Side-chain replacements in a minibinder against a HigA antidote protein

The target is a HigA family addiction module antidote protein from an unclassified Methylobacterium.

Target sequence: MSGDPLLSGLAPMHPGEWLREMILPAIGLAKAEIARRLGVSRQTLYDLIAERQPVTPAMALRLGKLFGNEAEFWLDLQQAYDLRLLEAQMAEELAGIVTLKAA

Starting binder sequence: MSSREEFRRIQRRYRYLKAAKEFIKNISKRPGGKPSPEEKKEIRKFLKYAEYVVEREENKDSSPFVKILFKRLKELFKKLRDELKRILKKA

A model of the two together, with the target as the first chain:
């Protein structure tokens, strides 16, 4: 399974997609209840699920506590998403930065 | 296997599912919606992968969160498997 070209070329996955497509359907709790358990507003949760807002370190800690996983899981997803998106957006800017040569 | 490794494995499975669904979607966009011989070969690969996830991949001893994700993942792959079989039968 590793090394499949389809897997290597997949678009990055926003942490909100995990919540929307994997977690929420599996646990069956209303979004309002999940927001309450996280200690955040419903709008905050809705924005994350809609991928309008990133997972912050504070949110990663809340999500990790609620679901019993590491906060780093959520931050790693966000970082991978941000890097893939920014690499595309910043291609011209990055091309203008010359890698330092060894002396 | 650590919890981090389990989450990442489930994430990779989910990404593969999405790639397979996109592949199928592109076939259905065409008039008639039938796969070519090359596309049938790829569909059989997806089907093998889906069968592995559904039938052979074990639910590792993990947190309740990982178990919930794994259960959901299997549900999605069962749907993919059924859709792939339908496409092959129709072709």
């Amino acid at each position: 399974m590793s090394g499949d070209p389809l897997l290597s070329g997949l678009a990055p996955m926003h942490p909100g997609e995990w919540l929307r497509e994997m977690i929420l359907p599996a646990i069956g709790l209303a979004k309002a209840e999940i927001a309450r358990r996280l200690g955040v507003s419903r709008q905050t949760l809705y924005d994350l699920i809609a991928e309008r807002q990133p997972v912050t370190p504070a949110m990663a800690l809340r999500l990790g506590k609620l679901f019993g996983n590491e906060a780093e899981f959520w931050l790693d997803l966000q970082q991978a998403y941000d890097l893939r998106l920014l690499e595309a957006q910043m291609a011209e800017e990055l091309a203008g930065i010359v890698t330092l040569k060894a002396a | 296997m650590s919890s981090r490794e389990e989450f990442r494995r489930i994430q990779r499975r989910y990404r593969y599912l999405k790639a397979a669904k996109e592949f199928i979607k592109n076939i259905s966009k065409r008039p008639g919606g039938k796969p070519s011989p090359e596309e049938k070969k790829e569909i059989r690969k997806f089907l093998k992968y889906a069968e592995y996830v559904v039938e052979r991949e074990e639910n590792k001893d993990s947190s309740p969160f990982v178990k919930i994700l794994f259960k959901r993942l299997k549900e999605l792959f069962k749907k993919l498997r059924d859709e792939l079989k339908r496409i092959l039968k129709k072709a």

All structures and binding effects described here are computed predictions, not measurements.

The first mutant, Arg72Asp in the binder's third helix, is predicted to bind about as well as the starting design, which remains the reference for comparison. Arg72 lies across target Met22, Pro25 and Ala26 and hydrogen bonds to the backbone of Glu21. The short aspartate only grazes Ala26, although binder Leu69 now reaches that residue too. The contacts do not explain why so much can be lost at so little cost.

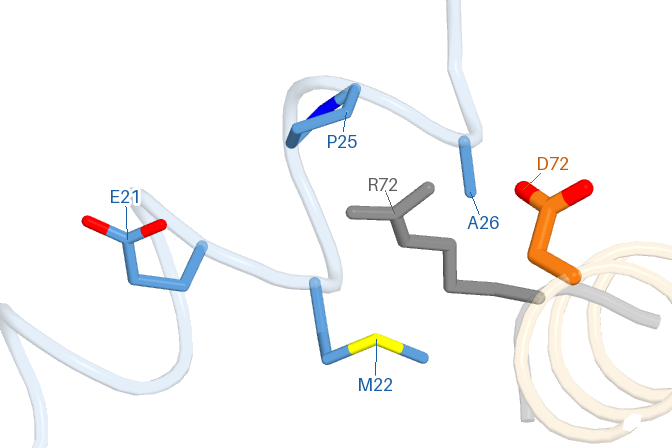
Arg72Asp beside target Glu21, Met22, Pro25 and Ala26, with the old side chain in gray, the new one in orange and target residues in blue. Dashes in these pictures mark polar contacts in a single prediction; a bond that most other predictions lack is treated as absent in the text.

Tyr14Gln, in the first helix, is predicted to be damaging. The tyrosine rests against target Met13, Glu21 and Met22 and hydrogen bonds to Glu17. Glutamine keeps both methionines and adds Trp18, but loses Glu21 and the hydrogen bond. A polar amide may be a poor match for these largely nonpolar neighbours. The reference keeps its tyrosine.

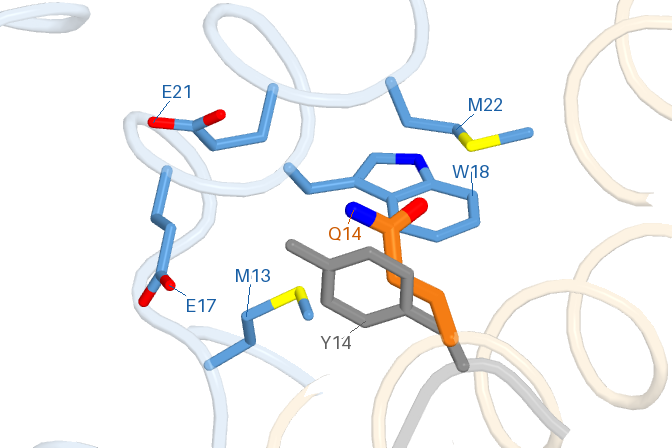
Tyr14Gln with target Met13, Glu17, Trp18, Glu21 and Met22.

With Arg12Leu/Arg15Trp, also in the first helix, predicted affinity is essentially unchanged. Position 12 makes no lasting contact as either residue. Arg15 touches target Leu10 and sits near the like charge of target Arg84, whereas tryptophan removes that repulsion and spreads over Leu7, Leu10 and Met13. Losses elsewhere, including the salt bridge from binder Arg8 to target Asp76, may offset any benefit. Neither replacement is kept.

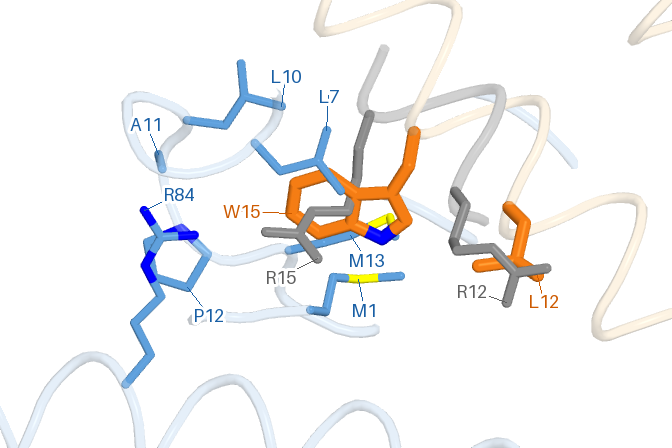
Arg12Leu/Arg15Trp with target residues including Leu7, Leu10, Met13 and Arg84.

Ala19Lys is predicted to be tolerated, without a gain. This first-helix alanine only skims target Leu6 and Leu10, and lysine just brushes Leu10, so the site probably has room for a long, charged side chain. Binder Arg15 gains a hydrogen bond to the backbone of target Ala11, while binder Phe46 leaves target Leu6. The reference is unchanged.

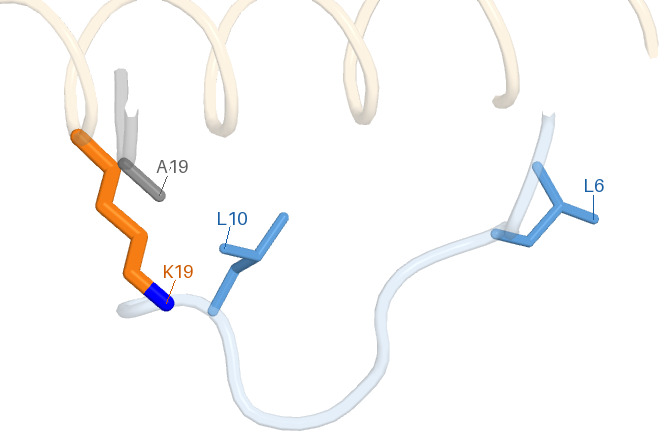
Ala19Lys near target Leu6 and Leu10.

The double mutant Arg8Tyr/Ile68Lys is predicted to bind more tightly and becomes the reference. In the first helix, Tyr8 exchanges the arginine's salt bridge to target Asp76 for a hydrogen bond and lies against both Asp76 and Phe73. In the third helix, Lys68 largely gives up the isoleucine's contact with target Ala26. Binder Arg15 and Tyr16 also pick up target Met13 and Leu6, respectively. Tyrosine is chemically well suited to an aromatic ring beside a carboxylate, but this mutant cannot separate the two replacements.

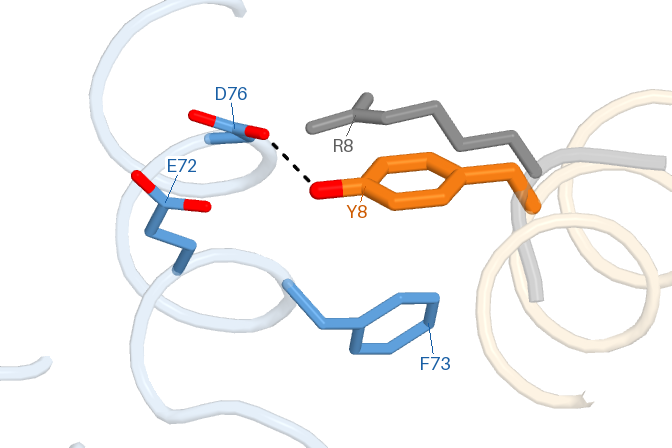
Arg8Tyr with target Glu72, Phe73 and Asp76.

Phe7Glu, added to that design, gives a higher predicted affinity and is carried forward. The first-helix phenylalanine sits against target Asn69 and Phe73. Glutamate preserves those contacts and adds hydrogen bonds to target Trp18 and Asn69. The likely explanation is that this patch, for all its aromatic character, offers hydrogen-bond donors that a carboxylate can satisfy far better than a phenyl ring. Binder Phe65 now reaches Asn69 as well.

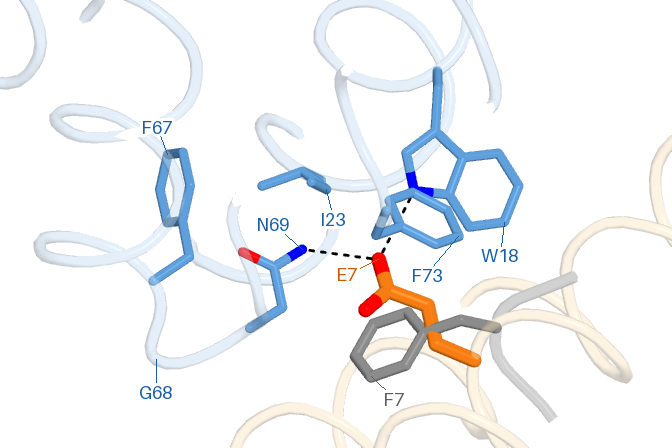
Phe7Glu with target residues including Trp18, Asn69 and Phe73.

Tyr8Arg restores the original residue and is predicted to be neutral. Arginine recovers its salt bridge with target Asp76 and, in this background, also touches Phe73. Either side chain can therefore engage both residues, which cautions against crediting the earlier gain to tyrosine alone. Tyr8 stays in the reference.

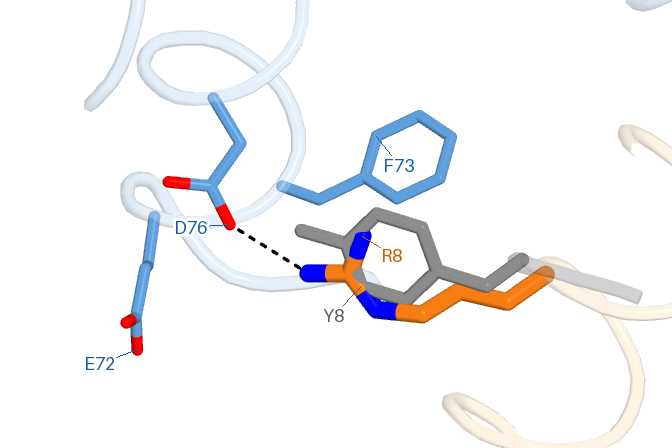
Tyr8Arg with target Glu72, Phe73 and Asp76.

Phe65Met, in the third helix, leaves predicted binding about the same and is not adopted. The ring contacts target Ile23, Phe67 and Asn69, while methionine keeps Phe67 and trades the others for Ile27. Binder Glu7 loses its hydrogen bond to target Trp18, and binder Ile10 slips off that ring. A flexible hydrophobic side chain seems an adequate substitute on this mostly nonpolar surface.

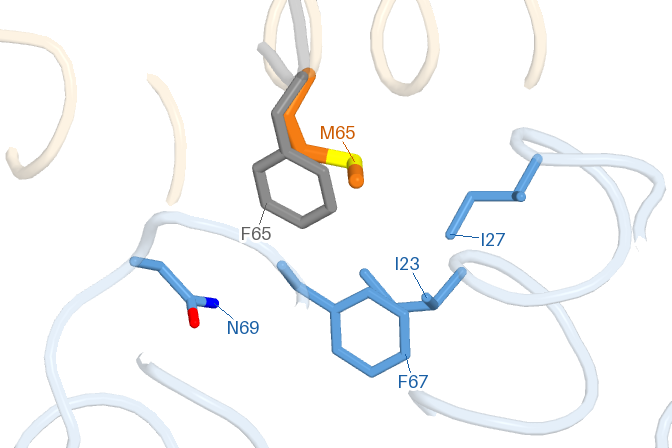
Phe65Met with target Ile23, Ile27, Phe67 and Asn69.

Arg4Ala/Glu7Lys is expected to be a weaker binder. Arg4, near the start of the first helix, forms salt bridges with target Glu70 and Asp76, and alanine makes no persistent contact. Lys7 hydrogen bonds to the backbone of target Phe67 and Gly68, but lacks the glutamate's bonds to Trp18 and Asn69 and its contact with Phe73. Either replacement, or both, could be responsible, and neither is kept.

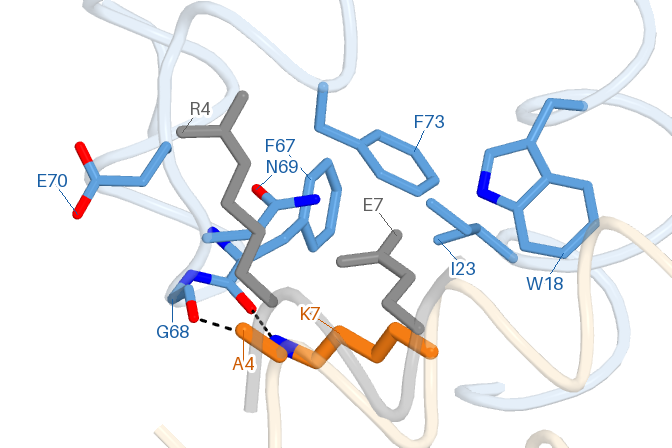
Arg4Ala/Glu7Lys with target residues including Trp18, Phe67, Gly68, Asn69 and Glu70.

For Ala19Ser/Phe23Met, the prediction is little change. Binder Ala19 touches target Leu6 in the current reference, whereas serine only grazes Leu10. Position 23, further along the first helix, has no stable contact as either residue. Small gains by binder Arg15 and Tyr16 accompany the loss of Phe46 from target Leu6. Both replacements appear peripheral, and the reference stands.

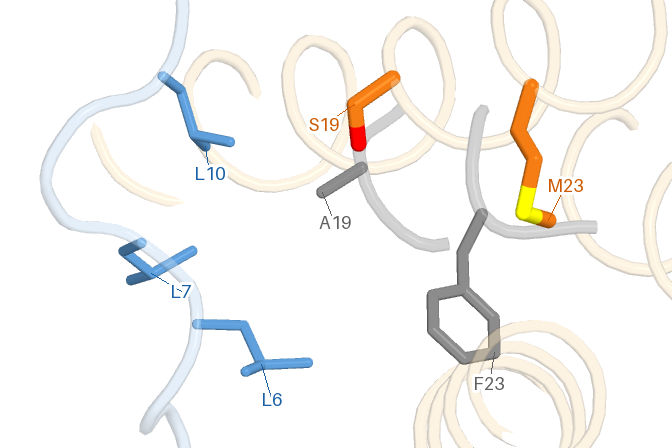
Ala19Ser/Phe23Met with target Leu6, Leu7 and Leu10.

Tyr49Trp, in the second helix, is predicted to be tolerated. Neither aromatic side chain engages the target consistently, so the larger ring probably has nothing to add. Binder Arg72 and Leu73 lose touch with target Ala26 and Met22, respectively, at no evident cost. Tyrosine is retained.

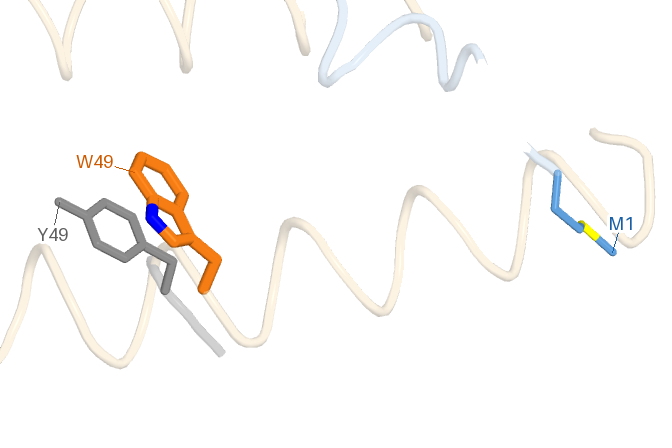
Tyr49Trp with target Met1.

For Leu69Phe, predicted affinity is lower. This third-helix leucine sits against target Met22 and Ile23, and phenylalanine keeps both while adding Ala26. However, binder Phe65, one turn away, loses target Ile23 and Asn69, and binder Glu7 loses its hydrogen bond to target Trp18. The bulkier ring may gain its own contact by disturbing the fit around it. Leucine stays.

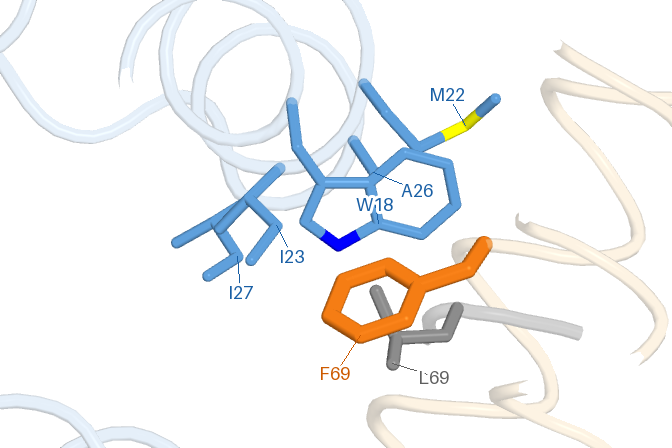
Leu69Phe with target Trp18, Met22, Ile23, Ala26 and Ile27.

Tyr14Ala is predicted to bind about as well as the reference and is not carried forward. Here the tyrosine spans target Met13, Glu17, Trp18, Glu21 and Met22, with a hydrogen bond to Glu17, while alanine touches only Trp18. Binder Arg15 gains target Pro12 and Met13, which may partly compensate. Losing the ring is thus unlikely to explain the glutamine result by itself. A small nonpolar group may suit the site better than an amide, although the two mutants have different backgrounds.

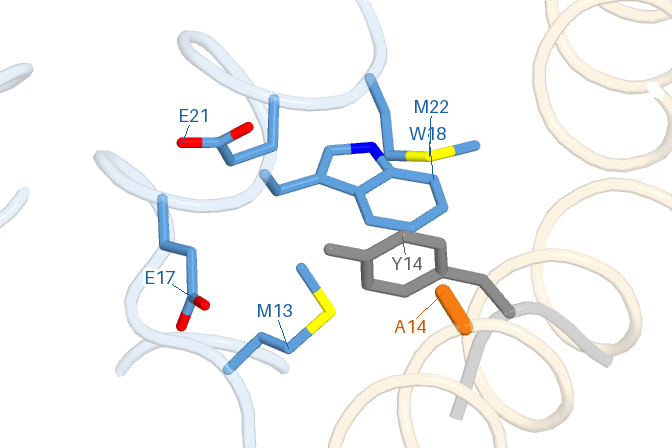
Tyr14Ala with target Met13, Glu17, Trp18, Glu21 and Met22.

Tyr14Asn/Arg72His is predicted to bind far more weakly and is set aside. Asn14 retains only target Trp18 and Met22, with no hydrogen bond to Glu17. His72 still covers target Met22, Pro25 and Ala26 but loses the bond to the Glu21 backbone. An amide at position 14 may again be unfavourable, or changing both residues around Glu21 and Met22 may cost more than changing one. Their separate effects are unknown.

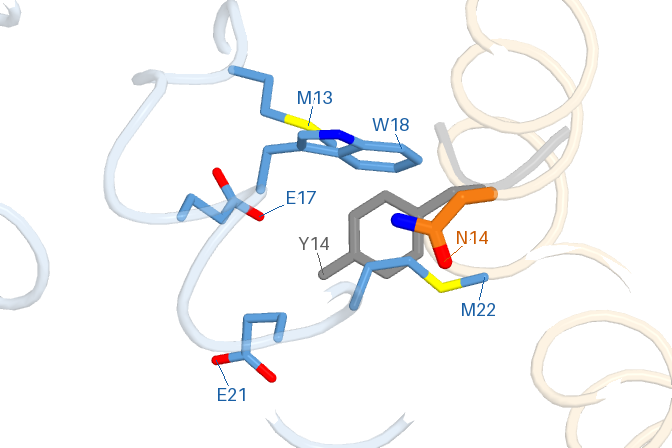
Tyr14Asn with target Met13, Glu17, Trp18, Glu21 and Met22.

Lys68Leu makes no appreciable difference to predicted affinity, so the reference keeps its lysine. In this background Lys68 rests on target Ala26, while leucine only skirts Ala26 and Ile27. Binder Glu7 loses its hydrogen bond to target Trp18, and binder Arg72 comes away from Ala26. The leucine probably buries too little surface here to profit from its nonpolar surroundings.

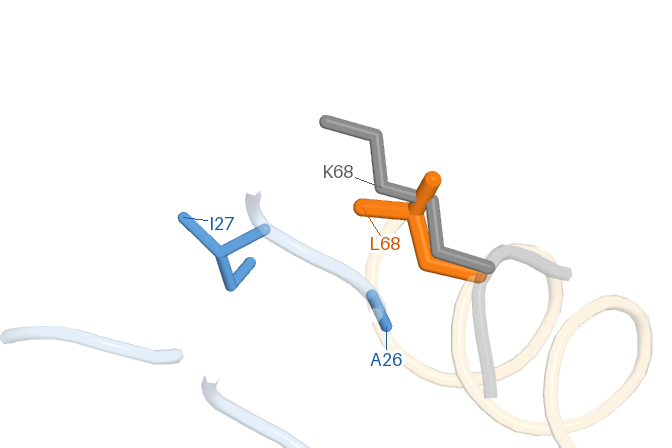
Lys68Leu with target Ala26 and Ile27.

Gln11Ser is predicted to be advantageous and becomes the reference. In the first helix, glutamine contacts target Met13, Trp18 and Leu77, whereas serine sits against Trp18 and Phe73. Binder Arg15 takes up the contact with Met13, and binder Arg72 leaves target Ala26. Serine forms no hydrogen bond with the target, so its smaller size may simply let the helix settle more comfortably against the two aromatic rings.

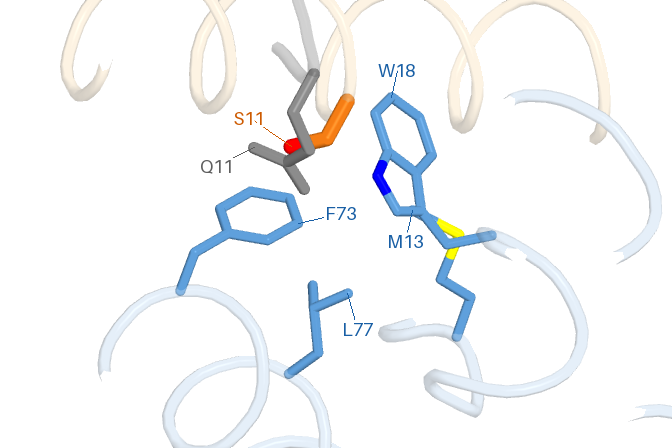
Gln11Ser with target Met13, Trp18, Phe73 and Leu77.

This last mutant is the best design overall. It carries Phe7Glu/Arg8Tyr/Gln11Ser/Ile68Lys and is predicted to bind far more tightly than the starting design, with a confidently modelled interface.

Final binder sequence: MSSREEEYRISRRYRYLKAAKEFIKNISKRPGGKPSPEEKKEIRKFLKYAEYVVEREENKDSSPFVKKLFKRLKELFKKLRDELKRILKKA

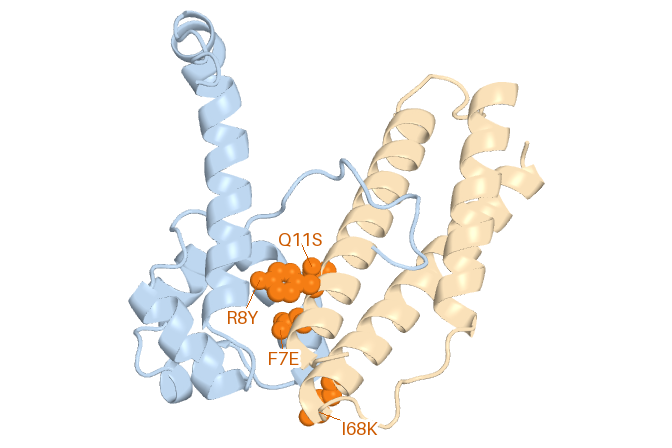
The final complex, with the target in pale blue, the binder in pale orange and the side chains of Phe7Glu/Arg8Tyr/Gln11Ser/Ile68Lys as orange spheres.

Against this target, the predictions favour an interface carried by the binder's first and third helices. The clearest gains lie around target Trp18, Asn69 and Phe73, where binder position 7 does best with a hydrogen-bond acceptor, glutamate, and position 11 with a small side chain, serine. Nearby, binder Arg4 pairs with target Glu70 and Asp76, and either tyrosine or arginine at position 8 can engage Phe73 and Asp76. Tyrosine at position 14 covers the target surface between Met13 and Met22, although alanine is tolerated. In the third helix, the predictions favour nonpolar side chains facing target Met22, Ile23 and Phe67, with phenylalanine or methionine at position 65 and leucine at 69. Binder positions 12, 19, 23 and 49 make little contact and offer no gain with the residues tried.

The predictions argue against an amide at binder position 14 and a bulky ring at 69. They also disfavour removing Arg4 while reversing the charge at position 7 and, most strongly, combining asparagine at 14 with histidine at 72, even though each of those last two positions tolerates a different replacement on its own.